Fitting an antibody to a WbqC family protein

The site on this WbqC family protein poses a mixed chemical problem. Its helices and loops present acidic and basic side chains, exposed backbone and hydrophobic patches. A binder, here an antibody Fv, has to cover the greasy surfaces while offering partners to the polar groups it takes away from water. All structures and binding effects described here are a model's predictions, presumably reasonable but not measured.

Target sequence: MMTGSVAYFSSAYLAPVAYWKAFLACKEACLDLNEHYVKQTYRNRCRIMTANGVMDLAVPVLRTGKAAMRDVRVSYTVDWQKQHWRAIEAAYNSTPFFEYYRDDFEPIYSKRETFLVDINCRLAEVVTDLLQIDKRMSLIPEYKAEFQDGELDLRSLFSPKKVSEESAQTYYQVFSDRFGFVPNLSIVDLLFNMGPESIFVLMPNLLK

Starting antibody: VH: QVQLQQSRAELARPGASVKMSCKASGYDFTRYAMQWVKQRPGQALEWIGYIQLLIGDTKNNQKFKDKATLTADKSSSTAYMQLSSLTSDDSAVYYCARKDRRLLYWGQGTTLTVSS VL: DIVLTQSPAILSVTPGDSVSLSCRASQSVFTLLHWYQQRSHESPRLLITYVDELQSGIPSRFSGNGSGTDFTLNINSVETEDFGMYFCQQTVQQPLTFGGGTKLEIK

Structure prediction before any mutation:
Amino acid sequence: MMTGSVAYFSSAYLAPVAYWKAFLACKEACLDLNEHYVKQTYRNRCRIMTANGVMDLAVPVLRTGKAAMRDVRVSYTVDWQKQHWRAIEAAYNSTPFFEYYRDDFEPIYSKRETFLVDINCRLAEVVTDLLQIDKRMSLIPEYKAEFQDGELDLRSLFSPKKVSEESAQTYYQVFSDRFGFVPNLSIVDLLFNMGPESIFVLMPNLLK
Amino acid sequence: QVQLQQSRAELARPGASVKMSCKASGYDFTRYAMQWVKQRPGQALEWIGYIQLLIGDTKNNQKFKDKATLTADKSSSTAYMQLSSLTSDDSAVYYCARKDRRLLYWGQGTTLTVSS
Amino acid sequence: DIVLTQSPAILSVTPGDSVSLSCRASQSVFTLLHWYQQRSHESPRLLITYVDELQSGIPSRFSGNGSGTDFTLNINSVETEDFGMYFCQQTVQQPLTFGGGTKLEIK
């Protein structure tokens, strides 16, 4: 179903595993930066697993009315970069691949970008590089208001408020002896635990 | 020391095929994708495609879809590119390159000359 | 495809001059814009990633700025080793594309 589809995505901050599975599965992926920003979504937040359970990380944004995603500005009144990086480091420093990947992520948490989409796009590029793939989303020129057969609107599908009851393919998680396997966390949970083999979780058909 | 050693210059006739190699050393070959880039004299670099070396998946620029075939031999840590149905427009220097974090390692290039 | 237009095509200077090289994208590439140097008969060399992040071992006389569609590579006090070709590259979407280049040559 997904393999023949053109799928439309929102920009997301360290998007969840399910977002990445959909991205890799679709025929063509399109990124809509002209949609309005929606609060309380993965557009500015992610979920990680810590020694104390699931933790939300949210990039604070300035209030600018009904801004398009491309125009959303990041707030630096709180040192969220330090807070997020400390949380990620504390959560994942004991995983097999954190020490190998930390230098790719850390610069993004020390350089202030004006726009949320610049942060999201740069993090997504790091993820694709670590997965050894070069698939990219196509930027669409205008807001996509209507959808035809063979087009999928995924811009609202991946939400922290929506429970994904996917029979998720499990993978190694450093805290699973305490919490069991927790599905659909941020892509960094998969990357730091599984490293190069993360691609087999994201594209299970490769294991036939 | 990461090193990418490319095969020597090639001379070919129009309509032929050529297979050039990129031998990697100094790292775990399967942990990084190998990219291929074309450069005609005095012209811009063109991305040809990549091969993901853990799973063997490839992606080509649509321009090179039927021109270039990317393969690899894990046991010899060597990536290959085959160019088919050669024309004079295929005369160029071809580079292999590997990305590691924020570094990009390049081979020395293989010059292909297609002459009638 | 995203087209990167570099100007000027040729820039003739004397060592010690300071120069700016332009790269303009046909659509926003955000900050996913990178700069390469290629000296005669050499492989390309990555200078700057993400607009302004200098690669290890690259002299501080190189710097970059810009965002969106307009980007600049700056070379303060050009040295003889700096002559050659300079390319910009976008990595926001496939196909990954390079600019046509600016040749920096001795006057």

Antibody residues carry H: for the heavy chain or L: for the light chain, and target residues have no prefix. Numbering is sequential along each chain. Each variant is made from, and compared with, the baseline, the best design so far.

Does H:Q52→V make the antibody stickier to the target? No, it is predicted to be far less sticky. In CDR-H2, H:Q52 hydrogen-bonds to the backbone of L131 and rests against Q132. Valine is shorter and its side chain cannot form that bond, which may explain the loss, although the variant cannot be placed reliably on the target. The starting design remains the baseline.

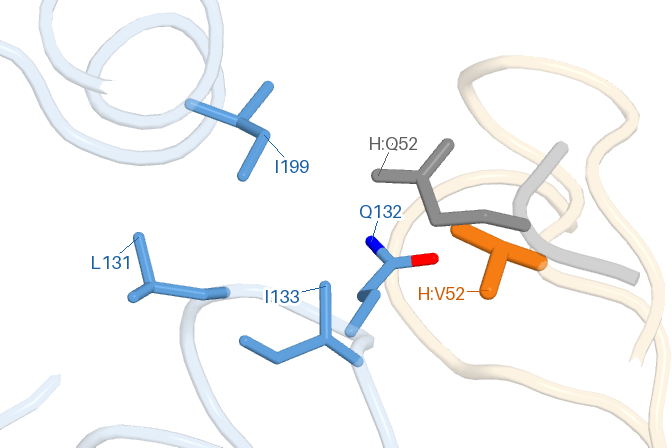
H:Q52→V near L131, Q132, I133 and I199, with the old side chain gray, the new one orange and target residues blue. The close-ups each come from a single predicted structure, whose polar contacts are dashed; the description keeps to bonds found in a majority of the models.

Is the variant with H:Y50→W, L:Y50→F and L:L96→F predicted to be the better binder? No, it is predicted to be far worse, and is dropped. In the baseline, H:Y50 in CDR-H2 lies against I133 and D134 and hydrogen-bonds to the D134 backbone. L:Y50 in CDR-L2 contacts R122 and hydrogen-bonds to E125, while L:L96 in CDR-L3 touches D134. The variant has no dependable bound structure. Losing both hydroxyls or crowding D134 with larger rings could be responsible, but the effects cannot be separated.

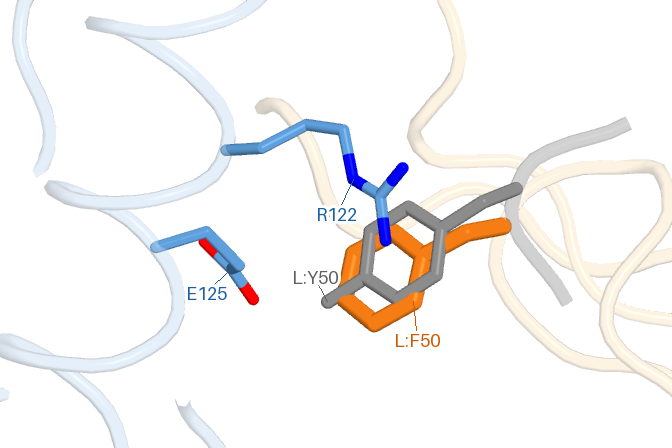
L:Y50→F beside target residues R122 and E125.

Is H:R102→Y affinity-enhancing, affinity-reducing or affinity-neutral? It is predicted to be strongly affinity-reducing, so arginine stays. This CDR-H3 arginine only grazes D104 and P107, and tyrosine finds no lasting contact. Elsewhere, H:Y32 loses its backbone hydrogen bond to Q132, and L:Q94 loses contact with R136. A positive charge near acidic D104 may help position the antibody even with little direct contact.

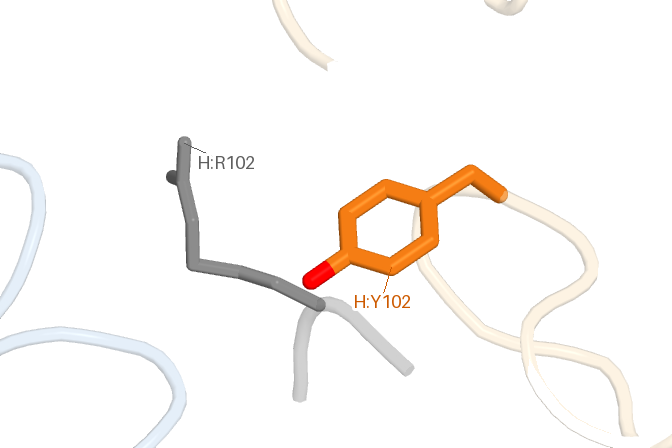
H:R102→Y, with the old binder laid onto the new pose and no target residue close enough to draw.

Do H:I55→A and L:E53→Q hurt binding? Yes, predicted binding suffers badly, and neither is kept. H:I55 in CDR-H2 sits on the hydrophobic patch of I199, F200 and L206, while L:E53 in CDR-L2 forms a salt bridge with R122. The new contacts are uncertain, but alanine would cover less of the patch and glutamine lacks the charge that pairs with arginine. Either loss, or both, could matter.

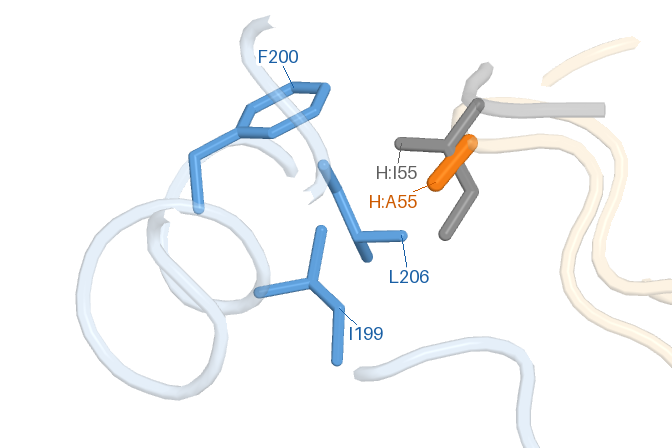
H:I55→A beside target residues I199, F200 and L206.

Is it true that H:Y50→K would impair recognition of the target? True, predicted recognition is severely impaired, and the baseline stands. Lysine might seem a natural partner for D134, yet no convincing complex emerges. Tyrosine lays a broad ring against I133 and D134, and a flexible, charged chain is probably a poor substitute for that surface.

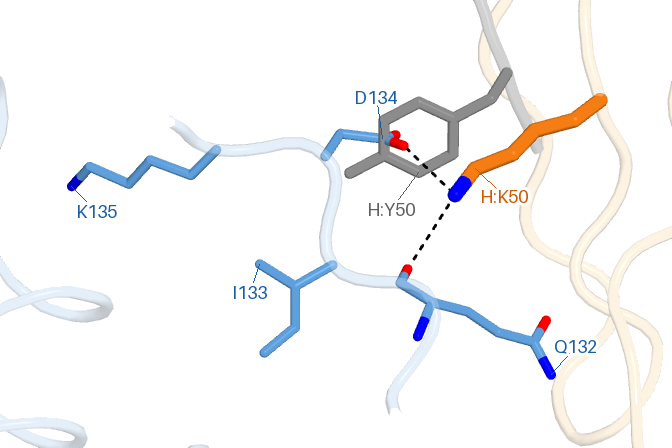
H:Y50→K beside target residues Q132, I133, D134 and K135.

Do H:R101→K and L:Q93→Y make the antibody stickier? No, it is predicted to be less sticky, and both are discarded. In CDR-H3, lysine keeps the arginine's contact with D104 but loses its hydrogen bond to the Y100 backbone. In CDR-L3, tyrosine leans on S138 and L139 but gives up the glutamine's bond to the L139 backbone. H:R102 also gains contact with P107. The added packing apparently fails to repay the lost hydrogen bonds.

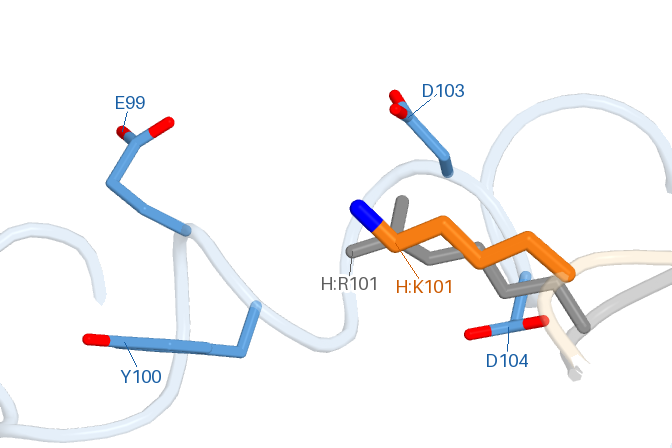
H:R101→K beside target residues E99, Y100, D103 and D104.

Is the variant with L:L32→F and L:D52→M predicted to be the better binder? No, it is predicted to be much worse, and is set aside. L:L32 in CDR-L1 fits against C121, R122 and E125, and L:D52 in CDR-L2 forms a salt bridge with K111. Phenylalanine may be too bulky against that helix, and methionine offers K111 no charged partner. Without a trustworthy structure of the variant, both explanations remain conjecture.

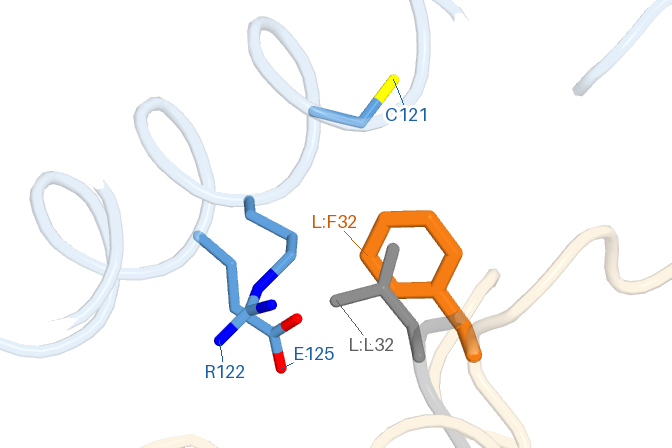
L:L32→F beside target residues C121, R122 and E125.

Does H:Y32→F count as affinity-enhancing, affinity-reducing or affinity-neutral? It is predicted to be affinity-neutral, and the baseline keeps tyrosine. This CDR-H1 residue hydrogen-bonds to Q132 through its own backbone both before and after the mutation, which is probably why the hydroxyl is dispensable here.

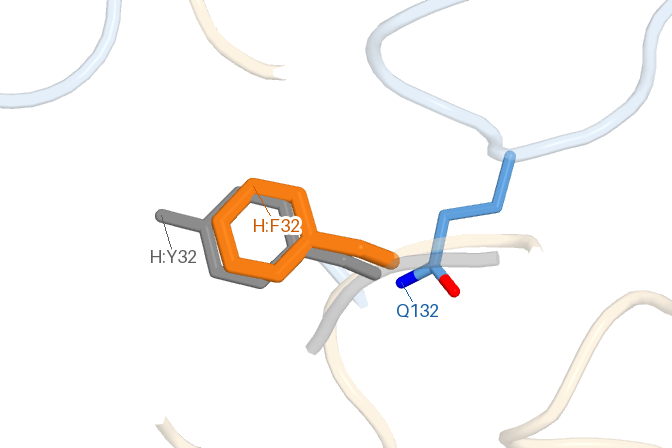
H:Y32→F beside target residue Q132.

Do L:S28→L and L:F30→L hurt binding? No, they are predicted to help, and this variant becomes the baseline. Both lie in CDR-L1. L:S28 only brushes R70 and L139, whereas L:L28 settles against L139. L:L30 keeps the phenylalanine's contacts with target L33 and L139 and exchanges V117 and D118 for C121. Elsewhere, H:K99 gains a salt bridge with D134, but L:L32 loses contact with E125, and like charges draw close, H:K99 to R136 and L:E53 to E113. A better hydrophobic fit may outweigh those costs, though neither leucine can be credited alone.

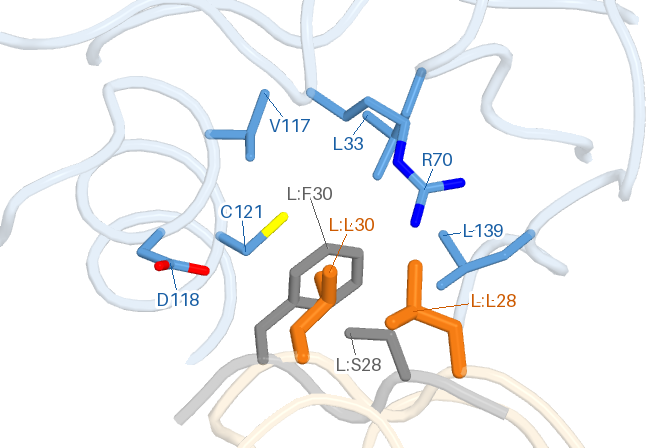
L:F30→L and L:S28→L among target residues L33, R70, V117, D118, C121 and L139.

Is it true that H:T30→Y, H:L53→I and L:L30→N would impair recognition? True, predicted recognition falls sharply, and none is retained. H:T30 in CDR-H1 and H:L53 in CDR-H2 both hydrogen-bond to Q132 through their backbones, which differently shaped side chains could displace. Asparagine would also put a polar amide against the nonpolar L33, C121 and L139. The variant has no reliable placement to distinguish these possibilities.

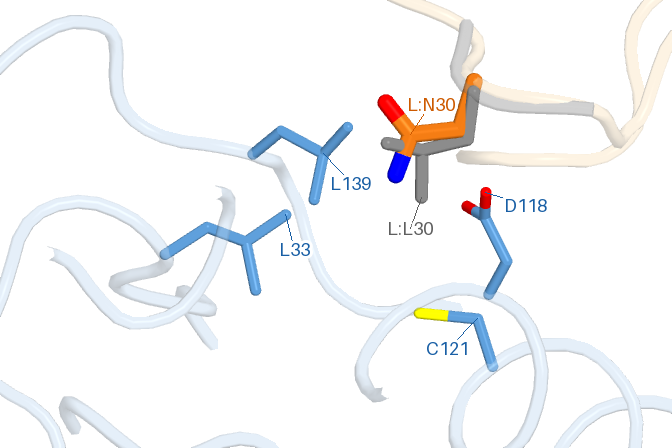
L:L30→N beside target residues L33, D118, C121 and L139.

Do H:Y32→H and H:Y50→F make the antibody stickier? No, it is predicted to be about equally sticky, so the baseline is unchanged. H:Y32 makes only glancing contact with Q132 in this baseline, as does histidine. H:F50 still lies against I133 and D134 but lacks the bond to the D134 backbone. Also lost are the H:Q52 bond to L131 and the contacts of H:I55 with I199 and L:Q94 with R136. Set beside the lysine result, this suggests that the ring of H:Y50 matters more than its hydroxyl. It also suggests that the L131 bond alone does not explain the cost of H:Q52→V.

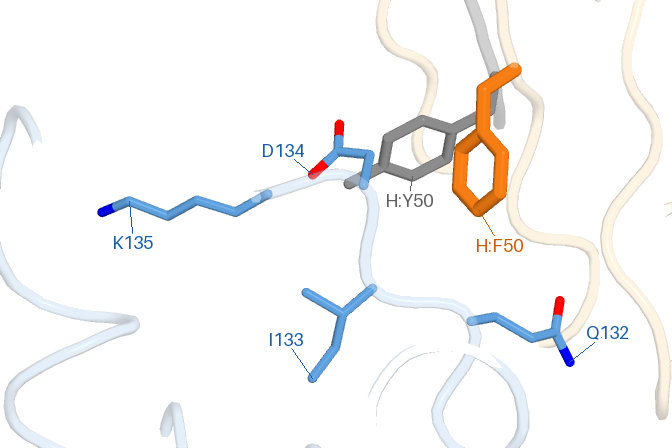
H:Y50→F beside target residues Q132, I133, D134 and K135.

Is the variant with H:L103→K, L:L28→S and L:D52→S predicted to be the better binder? Yes, it is predicted to be better, and becomes the baseline. Neither H:L103 nor H:K103, in CDR-H3, contacts the target consistently. The restored L:S28 merely skims L139, so leucine's packing there appears unnecessary. L:S52 replaces the salt bridge to K111 with a hydrogen bond. Meanwhile, H:Y32 settles against Q132 and L:L32 regains E125, while H:T30 and H:R31 lose backbone bonds to Q132 and L:E53 loses a salt bridge to K111. These mixed changes do not clearly explain the gain.

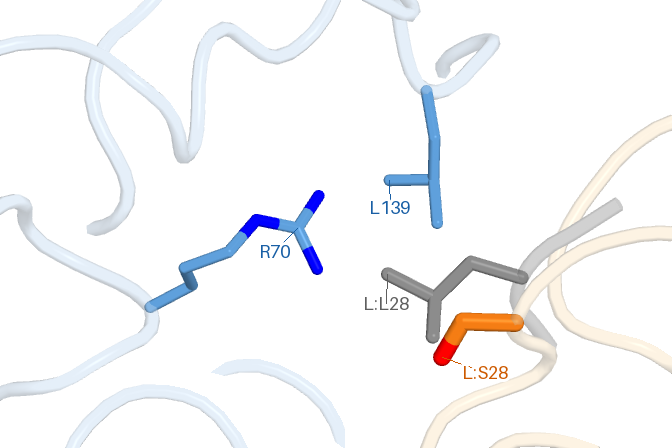
L:L28→S beside target residues R70 and L139.

Is the pair L:H34→K and L:V92→Y affinity-enhancing, affinity-reducing or affinity-neutral? It is predicted to be strongly affinity-reducing, and is not carried forward. L:H34 in CDR-L1 lightly touches E125, but lysine finds no stable partner despite its complementary charge. In CDR-L3, L:Y92 keeps the valine's contact with L139 and adds a hydrogen bond to its backbone, while neighbouring L:Q93 loses its own bond there. An unpaired charge or a loop shifted by the larger ring could be at fault.

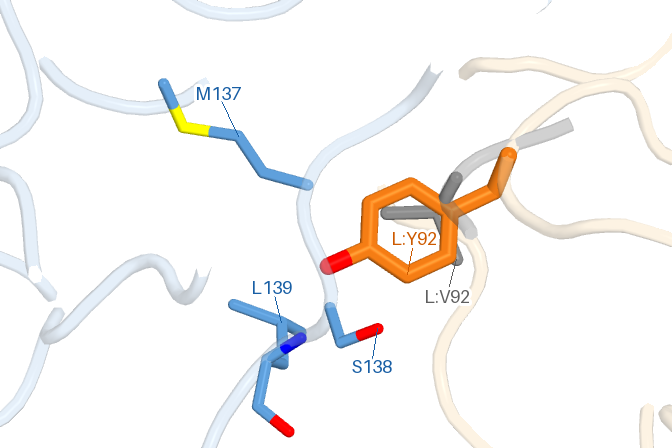
L:V92→Y beside target residues M137, S138 and L139.

Does L:Q94→H hurt binding? No, it is predicted to help, and joins the baseline. Like glutamine, this CDR-L3 histidine hydrogen-bonds to the D134 backbone and lies against R136. Its more rigid ring may hold those contacts better. H:R31 also gains a salt bridge with E197, though the local contacts do not explain how.

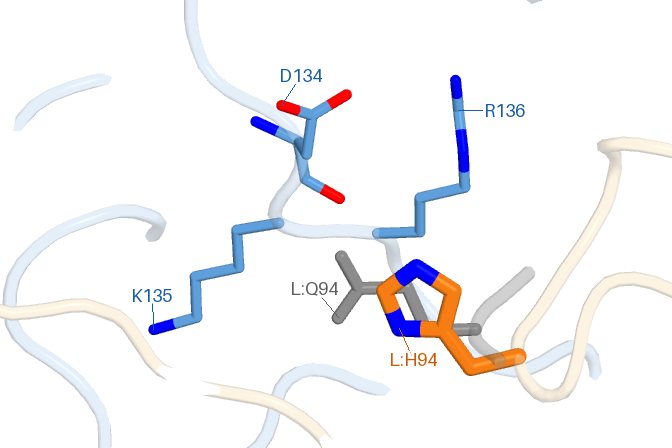
L:Q94→H beside target residues D134, K135 and R136.

That variant is the best overall, with a confidently modelled interface and far better predicted binding than the start. It carries L:F30→L, L:D52→S, L:Q94→H and H:L103→K.

Final antibody: VH: QVQLQQSRAELARPGASVKMSCKASGYDFTRYAMQWVKQRPGQALEWIGYIQLLIGDTKNNQKFKDKATLTADKSSSTAYMQLSSLTSDDSAVYYCARKDRRKLYWGQGTTLTVSS VL: DIVLTQSPAILSVTPGDSVSLSCRASQSVLTLLHWYQQRSHESPRLLITYVSELQSGIPSRFSGNGSGTDFTLNINSVETEDFGMYFCQQTVQHPLTFGGGTKLEIK

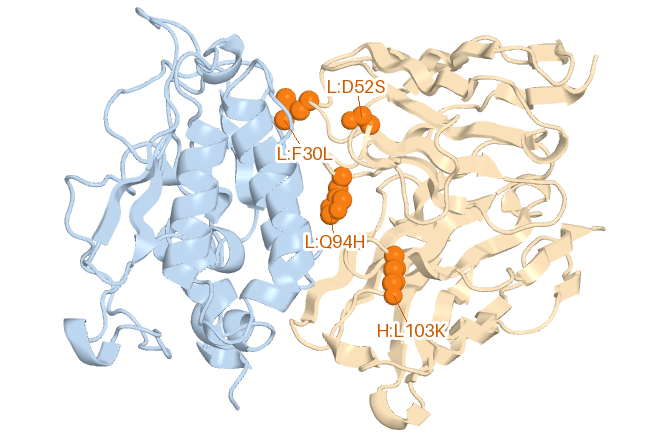
The whole final complex, with the target pale blue, the binder pale orange and side chains that differ from the start as orange spheres.

The predictions favor aliphatic side chains on two hydrophobic patches: L:L30 and L:V92 on L33, C121 and L139, and H:L54 and H:I55 around I199, F200 and L206. Along the target loop from Q132 to L139, they favor a tyrosine or phenylalanine ring at H:50 and partners for the exposed backbone, supplied by H:Q52, L:Q93 and L:H94. Around the target's charges, they favor H:R101 and H:R102 near D104, L:Y50 and L:L32 against E125, acidic L:E53 at R122 and small, polar L:S52 at K111.

The clearest changes to avoid are valine at H:52, lysine at H:50 and tyrosine at H:102. Less certainly, because the mutations come in groups, the predictions disfavor large rings at L:32 and L:92, alanine at H:55 and a polar residue at L:30.